Interviewer: The target is a MobA-like NTP transferase domain-containing protein from Myxococcia: MDRRPLLAIFVGGRSRRMGTHKGLLPTPGGSETIVESLVRLGREAGLDCALIGDAGPYWQLVPEAARIDDDPPNGGPLAGLRAAVRHALATGHSHLVAVACDMPYVTAEALREASEHPSSAAVLAPRQGPGAPWEPMLARYDAARLADVLDKTLVEQARSFQKLFEMVEVDRLPLSLAVARALRDWDEPGDIEP

The starting binder is a nanobody, numbered sequentially along its chain: EVQLVESGGGLVQPGGSLRLSCAASGFTFEDYPMSWVRQAPGKGLEWIGRIVPLDIALYNPSLKSLVTISRDNSKNTLYLQMNSLRAEDTATYYCARESLSRYRRVGDYDIWGQGTTVTVSS

The two are predicted to dock like this:
Amino acid sequence: MDRRPLLAIFVGGRSRRMGTHKGLLPTPGGSETIVESLVRLGREAGLDCALIGDAGPYWQLVPEAARIDDDPPNGGPLAGLRAAVRHALATGHSHLVAVACDMPYVTAEALREASEHPSSAAVLAPRQGPGAPWEPMLARYDAARLADVLDKTLVEQARSFQKLFEMVEVDRLPLSLAVARALRDWDEPGDIEP
Amino acid sequence: EVQLVESGGGLVQPGGSLRLSCAASGFTFEDYPMSWVRQAPGKGLEWIGRIVPLDIALYNPSLKSLVTISRDNSKNTLYLQMNSLRAEDTATYYCARESLSRYRRVGDYDIWGQGTTVTVSS
Repeated sequence: MDRRPLLAIFVGGRSRRMGTHKGLLPTPGGSETIVESLVRLGREAGLDCALIGDAGPYWQLVPEAARIDDDPPNGGPLAGLRAAVRHALATGHSHLVAVACDMPYVTAEALREASEHPSSAAVLAPRQGPGAPWEPMLARYDAARLADVLDKTLVEQARSFQKLFEMVEVDRLPLSLAVARALRDWDEPGDIEP
Repeated sequence: EVQLVESGGGLVQPGGSLRLSCAASGFTFEDYPMSWVRQAPGKGLEWIGRIVPLDIALYNPSLKSLVTISRDNSKNTLYLQMNSLRAEDTATYYCARESLSRYRRVGDYDIWGQGTTVTVSS
């Protein structure tokens, strides 16, 4: 399989206290929603796109993106990754690059860097400094290597990306300016806090 | 038949307010993103803003403090509220339905209204 990585856009499930559908918030440029921007940027980077999670609010805005529900439903963040990995394998993508729908500073350059950086590791992920946690977003995942591991994490109730990363080889995606910018939180007053 | 019909234009004095309406028919209104666009005499098209599913509005940053976009899905009507109008807001105002084609681009509209003219003058 020689297809470029699938861009898996994690749109989340049910909302918390703040607005339920962060992918509908405007980008800093104002004209696009975050989800529209991410799909356009994925296309500019040559990647097929899929929305992972509750895509109901988004499908009219980005009809070219596949819509993939979490597997299992309400199974936490790894349920979304598991569904994305299965879809990538079923559609002939050997890898996927993950982004969240609250990442307004992603660029096509950052997506190309994540998709093209040479690595044979199961996960290629950024890290904001020595000793910092691996970033699960803007990370590339080898679908074939992760399929069985993700089934095992479900059985063993290991439900976080950090637990997954303890079980597989993780290589570092260099923190170029584009990658570092893509990982920044929103700076404006009243924006979402983690 | 898909139609968009704007109304509510006319003469208004500087500092005034005006609400434009766009009546939609022939499609599932709440499923489509919709935009307001204006054209001043002798000028190009200027995008004002858009409304997307769940009635989230996005705006041209230069106009954001002056306008409000909303819609009433029970009446299939899109609205543009404009406040503190100035002579430079004189234009023909159009509503437009955004295309849902597979490879749509920003600013791809498949249906336009005929427009309603707003003149801001003393």

All structures and effects on binding here are computed predictions, not measurements.

The binder's Leu58, in CDR2, rests against the target's Pro26, Glu32 and Thr33. Say whether L58H raises predicted binding.

Designer: It doesn't; it lowers it sharply. No reliable bound arrangement emerges, so there are no new contacts to describe. A polar ring may be a poor substitute for leucine against this target loop.

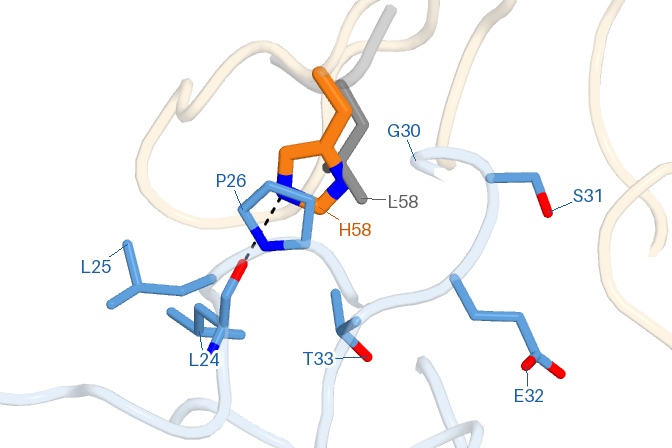
L58H, with the old side chain gray, the new one orange and target residues, including Pro26, Glu32 and Thr33, blue. Only one of the repeated predictions is pictured each time, with dashes for its possible hydrogen bonds; the text counts only contacts that most of the models share.

Interviewer: Would L58R, replacing the same leucine against that loop, be a step backward for this binder?

Designer: Yes, predicted binding worsens greatly, and again the binder can't be placed with confidence. Taken together, the two mutants suggest that this patch prefers a compact, nonpolar side chain. Leu58 stays.

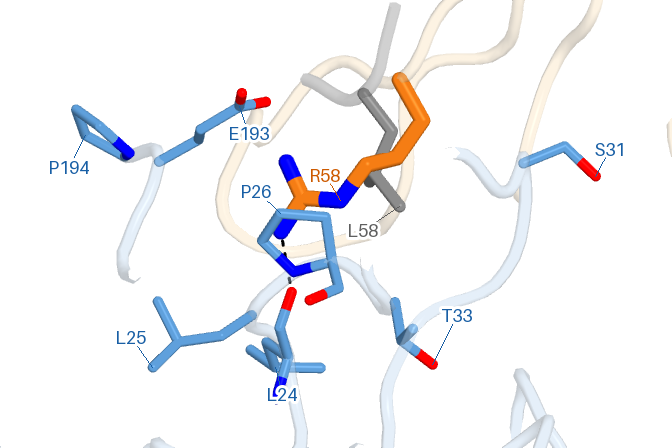
L58R among target residues including Leu24, Pro26 and Thr33.

Interviewer: In CDR3, the binder's Arg102 lies against target Glu64. I'm curious whether R102P leaves the target bound more firmly than the baseline does.

Designer: Yes, more firmly, by prediction. Proline only grazes target Pro63 and Glu64, so contacts don't explain the gain. Its ring restricts the backbone, which may steady the loop. R102P joins the baseline.

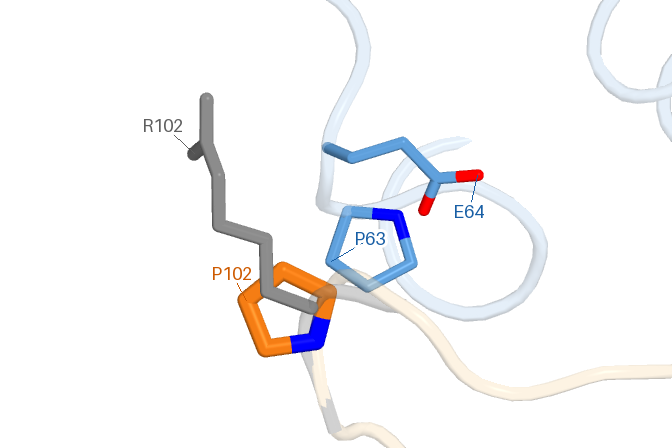
R102P beside target Pro63 and Glu64.

Interviewer: Arg50, in the binder's CDR2, forms a salt bridge with target Glu36 and a hydrogen bond to the backbone of target Ser31. Say we engineered in R50K. Gain, loss, or no real change?

Designer: A large predicted loss, with no dependable model of the complex. Lysine keeps the charge, so the position probably needs arginine's reach and its ability to donate hydrogen bonds in several directions.

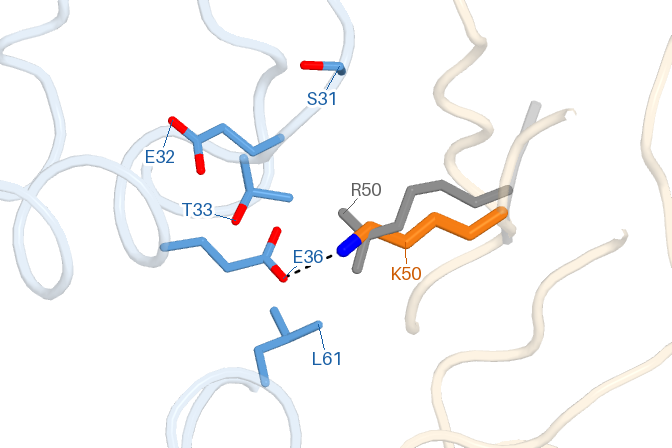
R50K near target Ser31 and Glu36.

Interviewer: The binder's Pro53, also in CDR2, touches target Leu61. Say whether P53N raises binding.

Designer: It doesn't; predicted binding is flat. Asparagine meets target Leu24 and hydrogen-bonds to the backbone of target Pro57, while binder Leu54 loses its contact with that proline. These changes may cancel out. The baseline keeps Pro53.

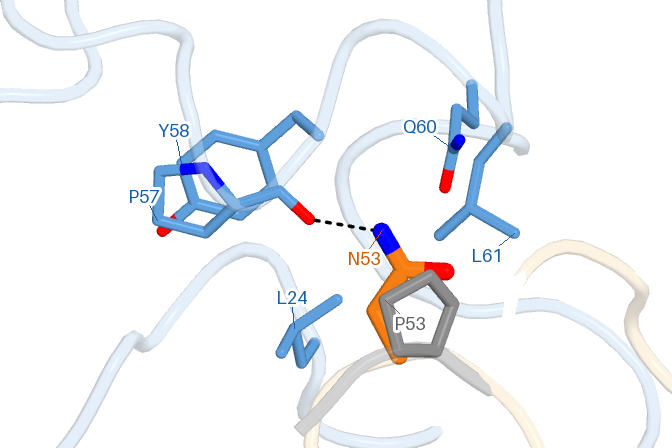
P53N with target Leu24, Pro57 and Leu61.

Interviewer: Next door, binder Leu54 nestles against target His21, Leu24 and Pro57. Would L54Q be a step backward?

Designer: No, the prediction is more like standing still. Glutamine touches target Leu24 and Leu61 and hydrogen-bonds to the target's Pro57 backbone, perhaps compensating for lost packing. Elsewhere, binder Pro33 leaves target Leu61, and binder Arg104 shifts its salt bridge from target Glu36 to Glu64. The swap isn't kept.

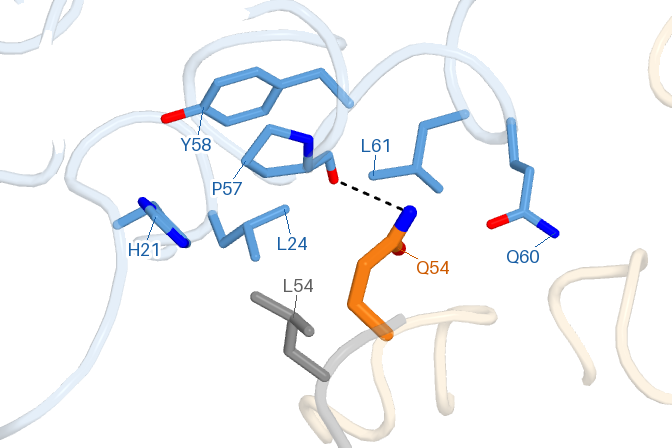
L54Q amid target His21, Leu24, Pro57 and Leu61.

Interviewer: The binder's Ile56, in CDR2, leans on target Leu24. Does I56E leave the target bound more firmly than the baseline does?

Designer: No, far less firmly in the prediction. Glutamate still reaches Leu24, but that puts a charge against a hydrophobic side chain. It probably gives up water without gaining a partner in return.

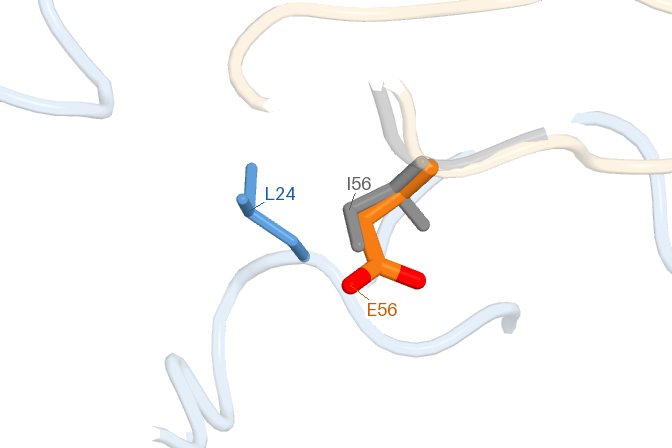
I56E next to target Leu24.

Interviewer: Tyr103, in the binder's CDR3, contacts Arg43 on a target helix. Say we introduced Y103P. Gain, loss, or no real change?

Designer: A predicted gain. Proline keeps the Arg43 contact, and binder Arg104 now also rests on target Pro63. A second consecutive proline may shape the loop so that Arg104 sits better. The baseline now carries R102P+Y103P.

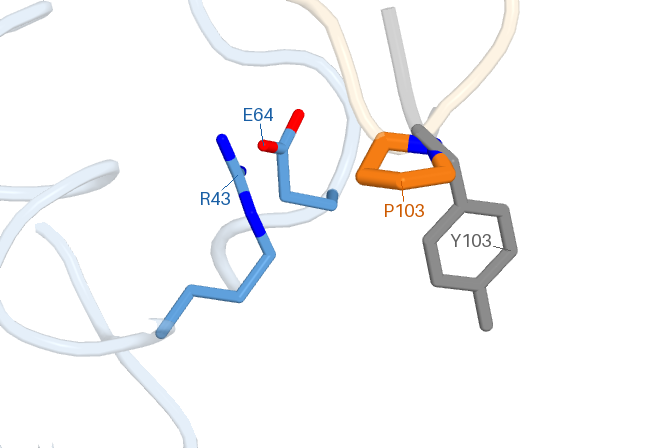
Y103P alongside target Arg43 and Glu64.

Interviewer: In CDR1, binder Pro33 sits against target Leu61. Say whether P33I raises binding.

Designer: It doesn't; computed binding stays about level. Isoleucine holds on to Leu61 and adds target Gln60, but the extra contact seems to be worth little. Pro33 remains.

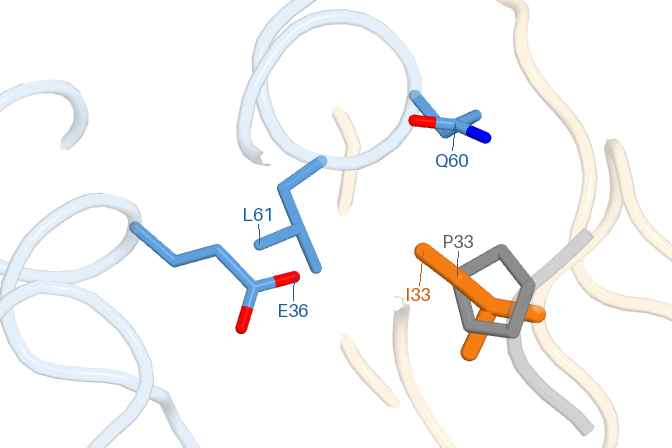
P33I near target Glu36, Gln60 and Leu61.

Interviewer: The binder's Arg104, in CDR3, has several target partners: a salt bridge with Glu36, backbone hydrogen bonds involving Arg43 and Leu61, and packing against Leu61 and Pro63. Would R104Y be a step backward?

Designer: Yes, modelled binding is much worse. Tyrosine lies against target Pro63 and Glu64 but makes none of those polar links, and binder Pro103 loses target Arg43. Binder Asp31 and Val106 pick up target Gln60 and Glu36, respectively. Such packing apparently can't replace arginine's network of charge and hydrogen bonds.

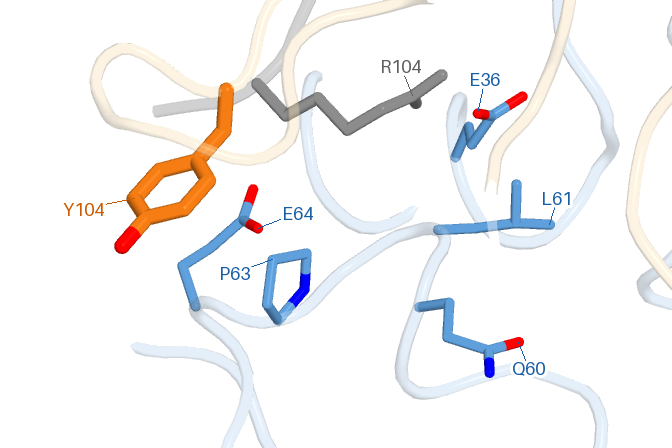
R104Y with target Glu36, Leu61, Pro63 and Glu64.

Interviewer: Back at binder Pro53, which touches target Leu61, I'd appreciate your insight on whether P53M holds the target more firmly than the baseline.

Designer: No, about as firmly, by prediction. Methionine spreads across target Pro57, Gln60 and Leu61, and binder Pro102 settles onto target Pro63. There seems to be room for a flexible chain but little reward for it, so the baseline is unchanged.

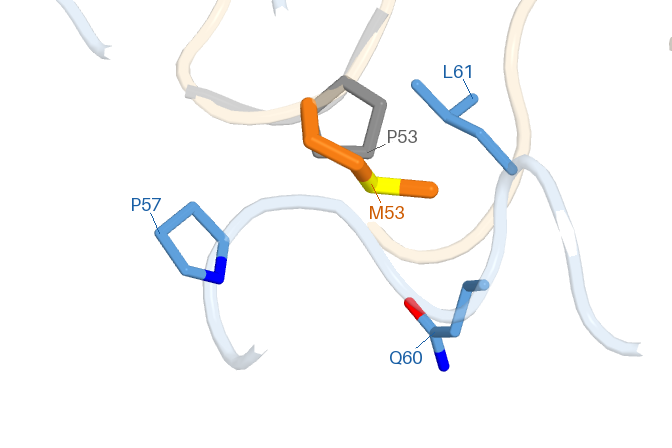
P53M beside target Pro57, Gln60 and Leu61.

Interviewer: Say we engineered P53H into that spot by target Leu61 instead. Gain, loss, or no real change?

Designer: A predicted loss. Histidine contacts target Pro57 and Gln60, hydrogen-bonding to the latter. It gives up Leu61, but so does asparagine without penalty, so that alone is no explanation. Perhaps the bulky, rigid ring is harder to accommodate.

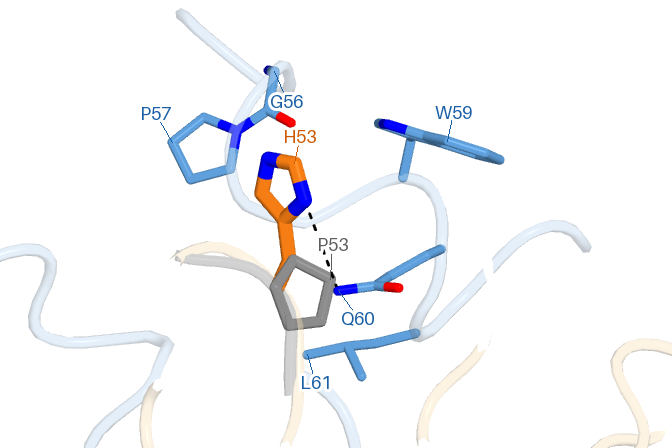
P53H among target residues including Pro57, Gln60 and Leu61.

Interviewer: The binder's Val106, in CDR3, presses against target Glu32. Say whether V106P raises predicted binding.

Designer: It doesn't; it lowers it. Proline merely skims target Ser31, Glu32 and Glu36, although binder Asp31 gains contact with target Gln60. Valine's closer fit probably matters, or the backbone here may not suit proline.

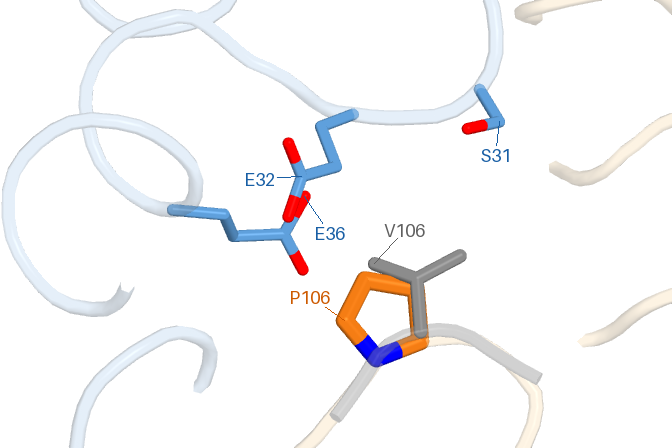
V106P near target Ser31, Glu32 and Glu36.

Interviewer: Binder Ile56 still leans on target Leu24. Would I56Y be a step backward?

Designer: No, a predicted step forward. Tyrosine fits against target His21, Leu24 and Leu25 and hydrogen-bonds to the target backbone at Gly19 and His21. Binder Pro102 also gains contact with target Pro63. Unlike glutamate, tyrosine offers a broad nonpolar face with an uncharged polar tip, which likely suits leucines bordered by exposed backbone. I56Y joins the baseline.

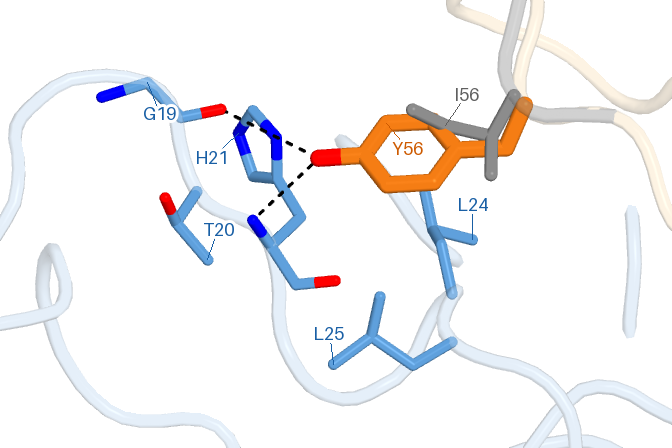
I56Y with target Gly19, His21, Leu24 and Leu25.

Interviewer: In this baseline, binder Pro103 has no consistent contact with the target. I'm curious whether P103E leaves the target bound more firmly.

Designer: No, less firmly, as modelled. Glutamate hardly reaches target Arg43. Binder Pro102 loses target Pro63, while binder Arg104 stops packing against target Leu61 and trades its salt bridge with target Glu36 for one with Glu64. That suggests Pro103 works by positioning its neighbours.

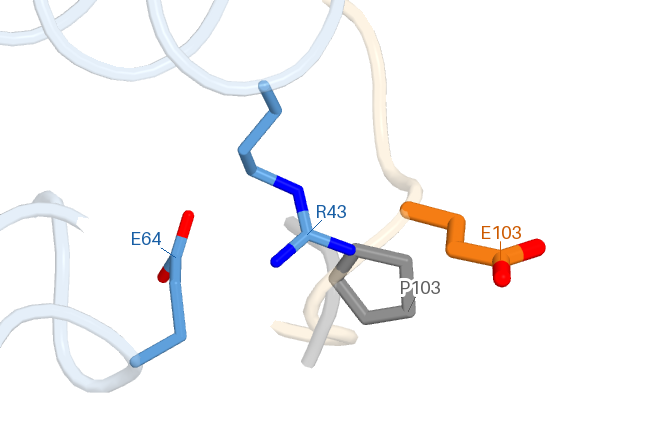
P103E beside target Arg43 and Glu64.

Interviewer: Val52, in the binder's CDR2, touches target Thr33 and Leu61. Say we engineered in V52I. Gain, loss, or no real change?

Designer: A loss in computed binding. Isoleucine keeps Leu61 but exchanges Thr33 for target Leu24. Binder Leu54 loses target His21 and Leu24, and binder Tyr56 loses target Leu25. One extra carbon seems enough to nudge the neighbouring residues out of place.

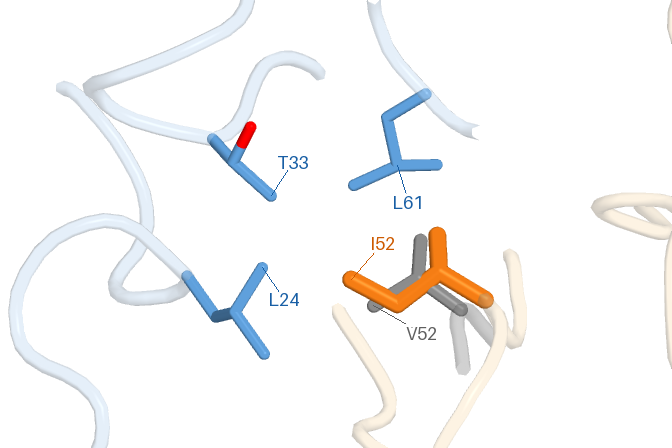
V52I amid target Leu24, Thr33 and Leu61.

Interviewer: Which design comes out best overall?

Designer: I56Y+R102P+Y103P is predicted to bind far better than the starting design, with moderate confidence in its modelled interface. Its sequence is: EVQLVESGGGLVQPGGSLRLSCAASGFTFEDYPMSWVRQAPGKGLEWIGRIVPLDYALYNPSLKSLVTISRDNSKNTLYLQMNSLRAEDTATYYCARESLSPPRRVGDYDIWGQGTTVTVSS

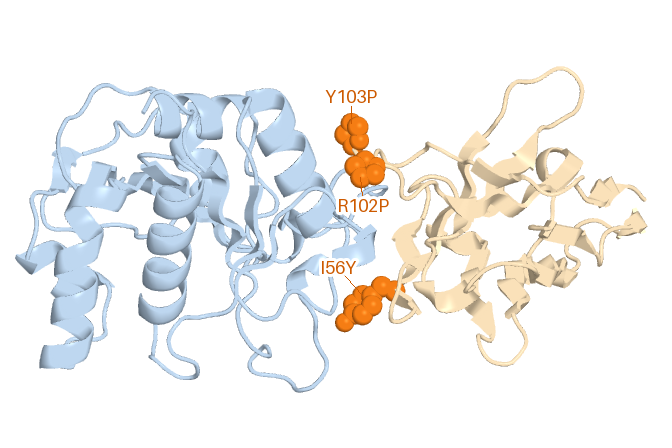
The whole final complex, with the target pale blue, the binder pale orange and the side chains changed by I56Y+R102P+Y103P as orange spheres.

Interviewer: What does this target want from a binder?

Designer: The predictions favor a largely nonpolar CDR2 face supported by two arginines. On the binder, that means a small Val52 against target Thr33 and Leu61, Leu58 against target Pro26, Glu32 and Thr33, and Tyr56 covering target Leu24 and Leu25 while bonding to nearby backbone. Binder Arg50 and Arg104 both pair with target Glu36 and hydrogen-bond to the target backbone. In CDR3, the predictions favor valine at 106 and prolines at 102 and 103, the prolines probably for loop shape.

Binder positions 33, 53 and 54 tolerate some swaps, but new contacts there bring no predicted gain. The predictions argue against histidine or arginine at 58, glutamate at 56 or 103, histidine at 53, proline at 106 and tyrosine at 104. Even the conservative swaps R50K and V52I are expected to weaken binding, so matching charge or hydrophobicity seems insufficient without the reach and size to fit.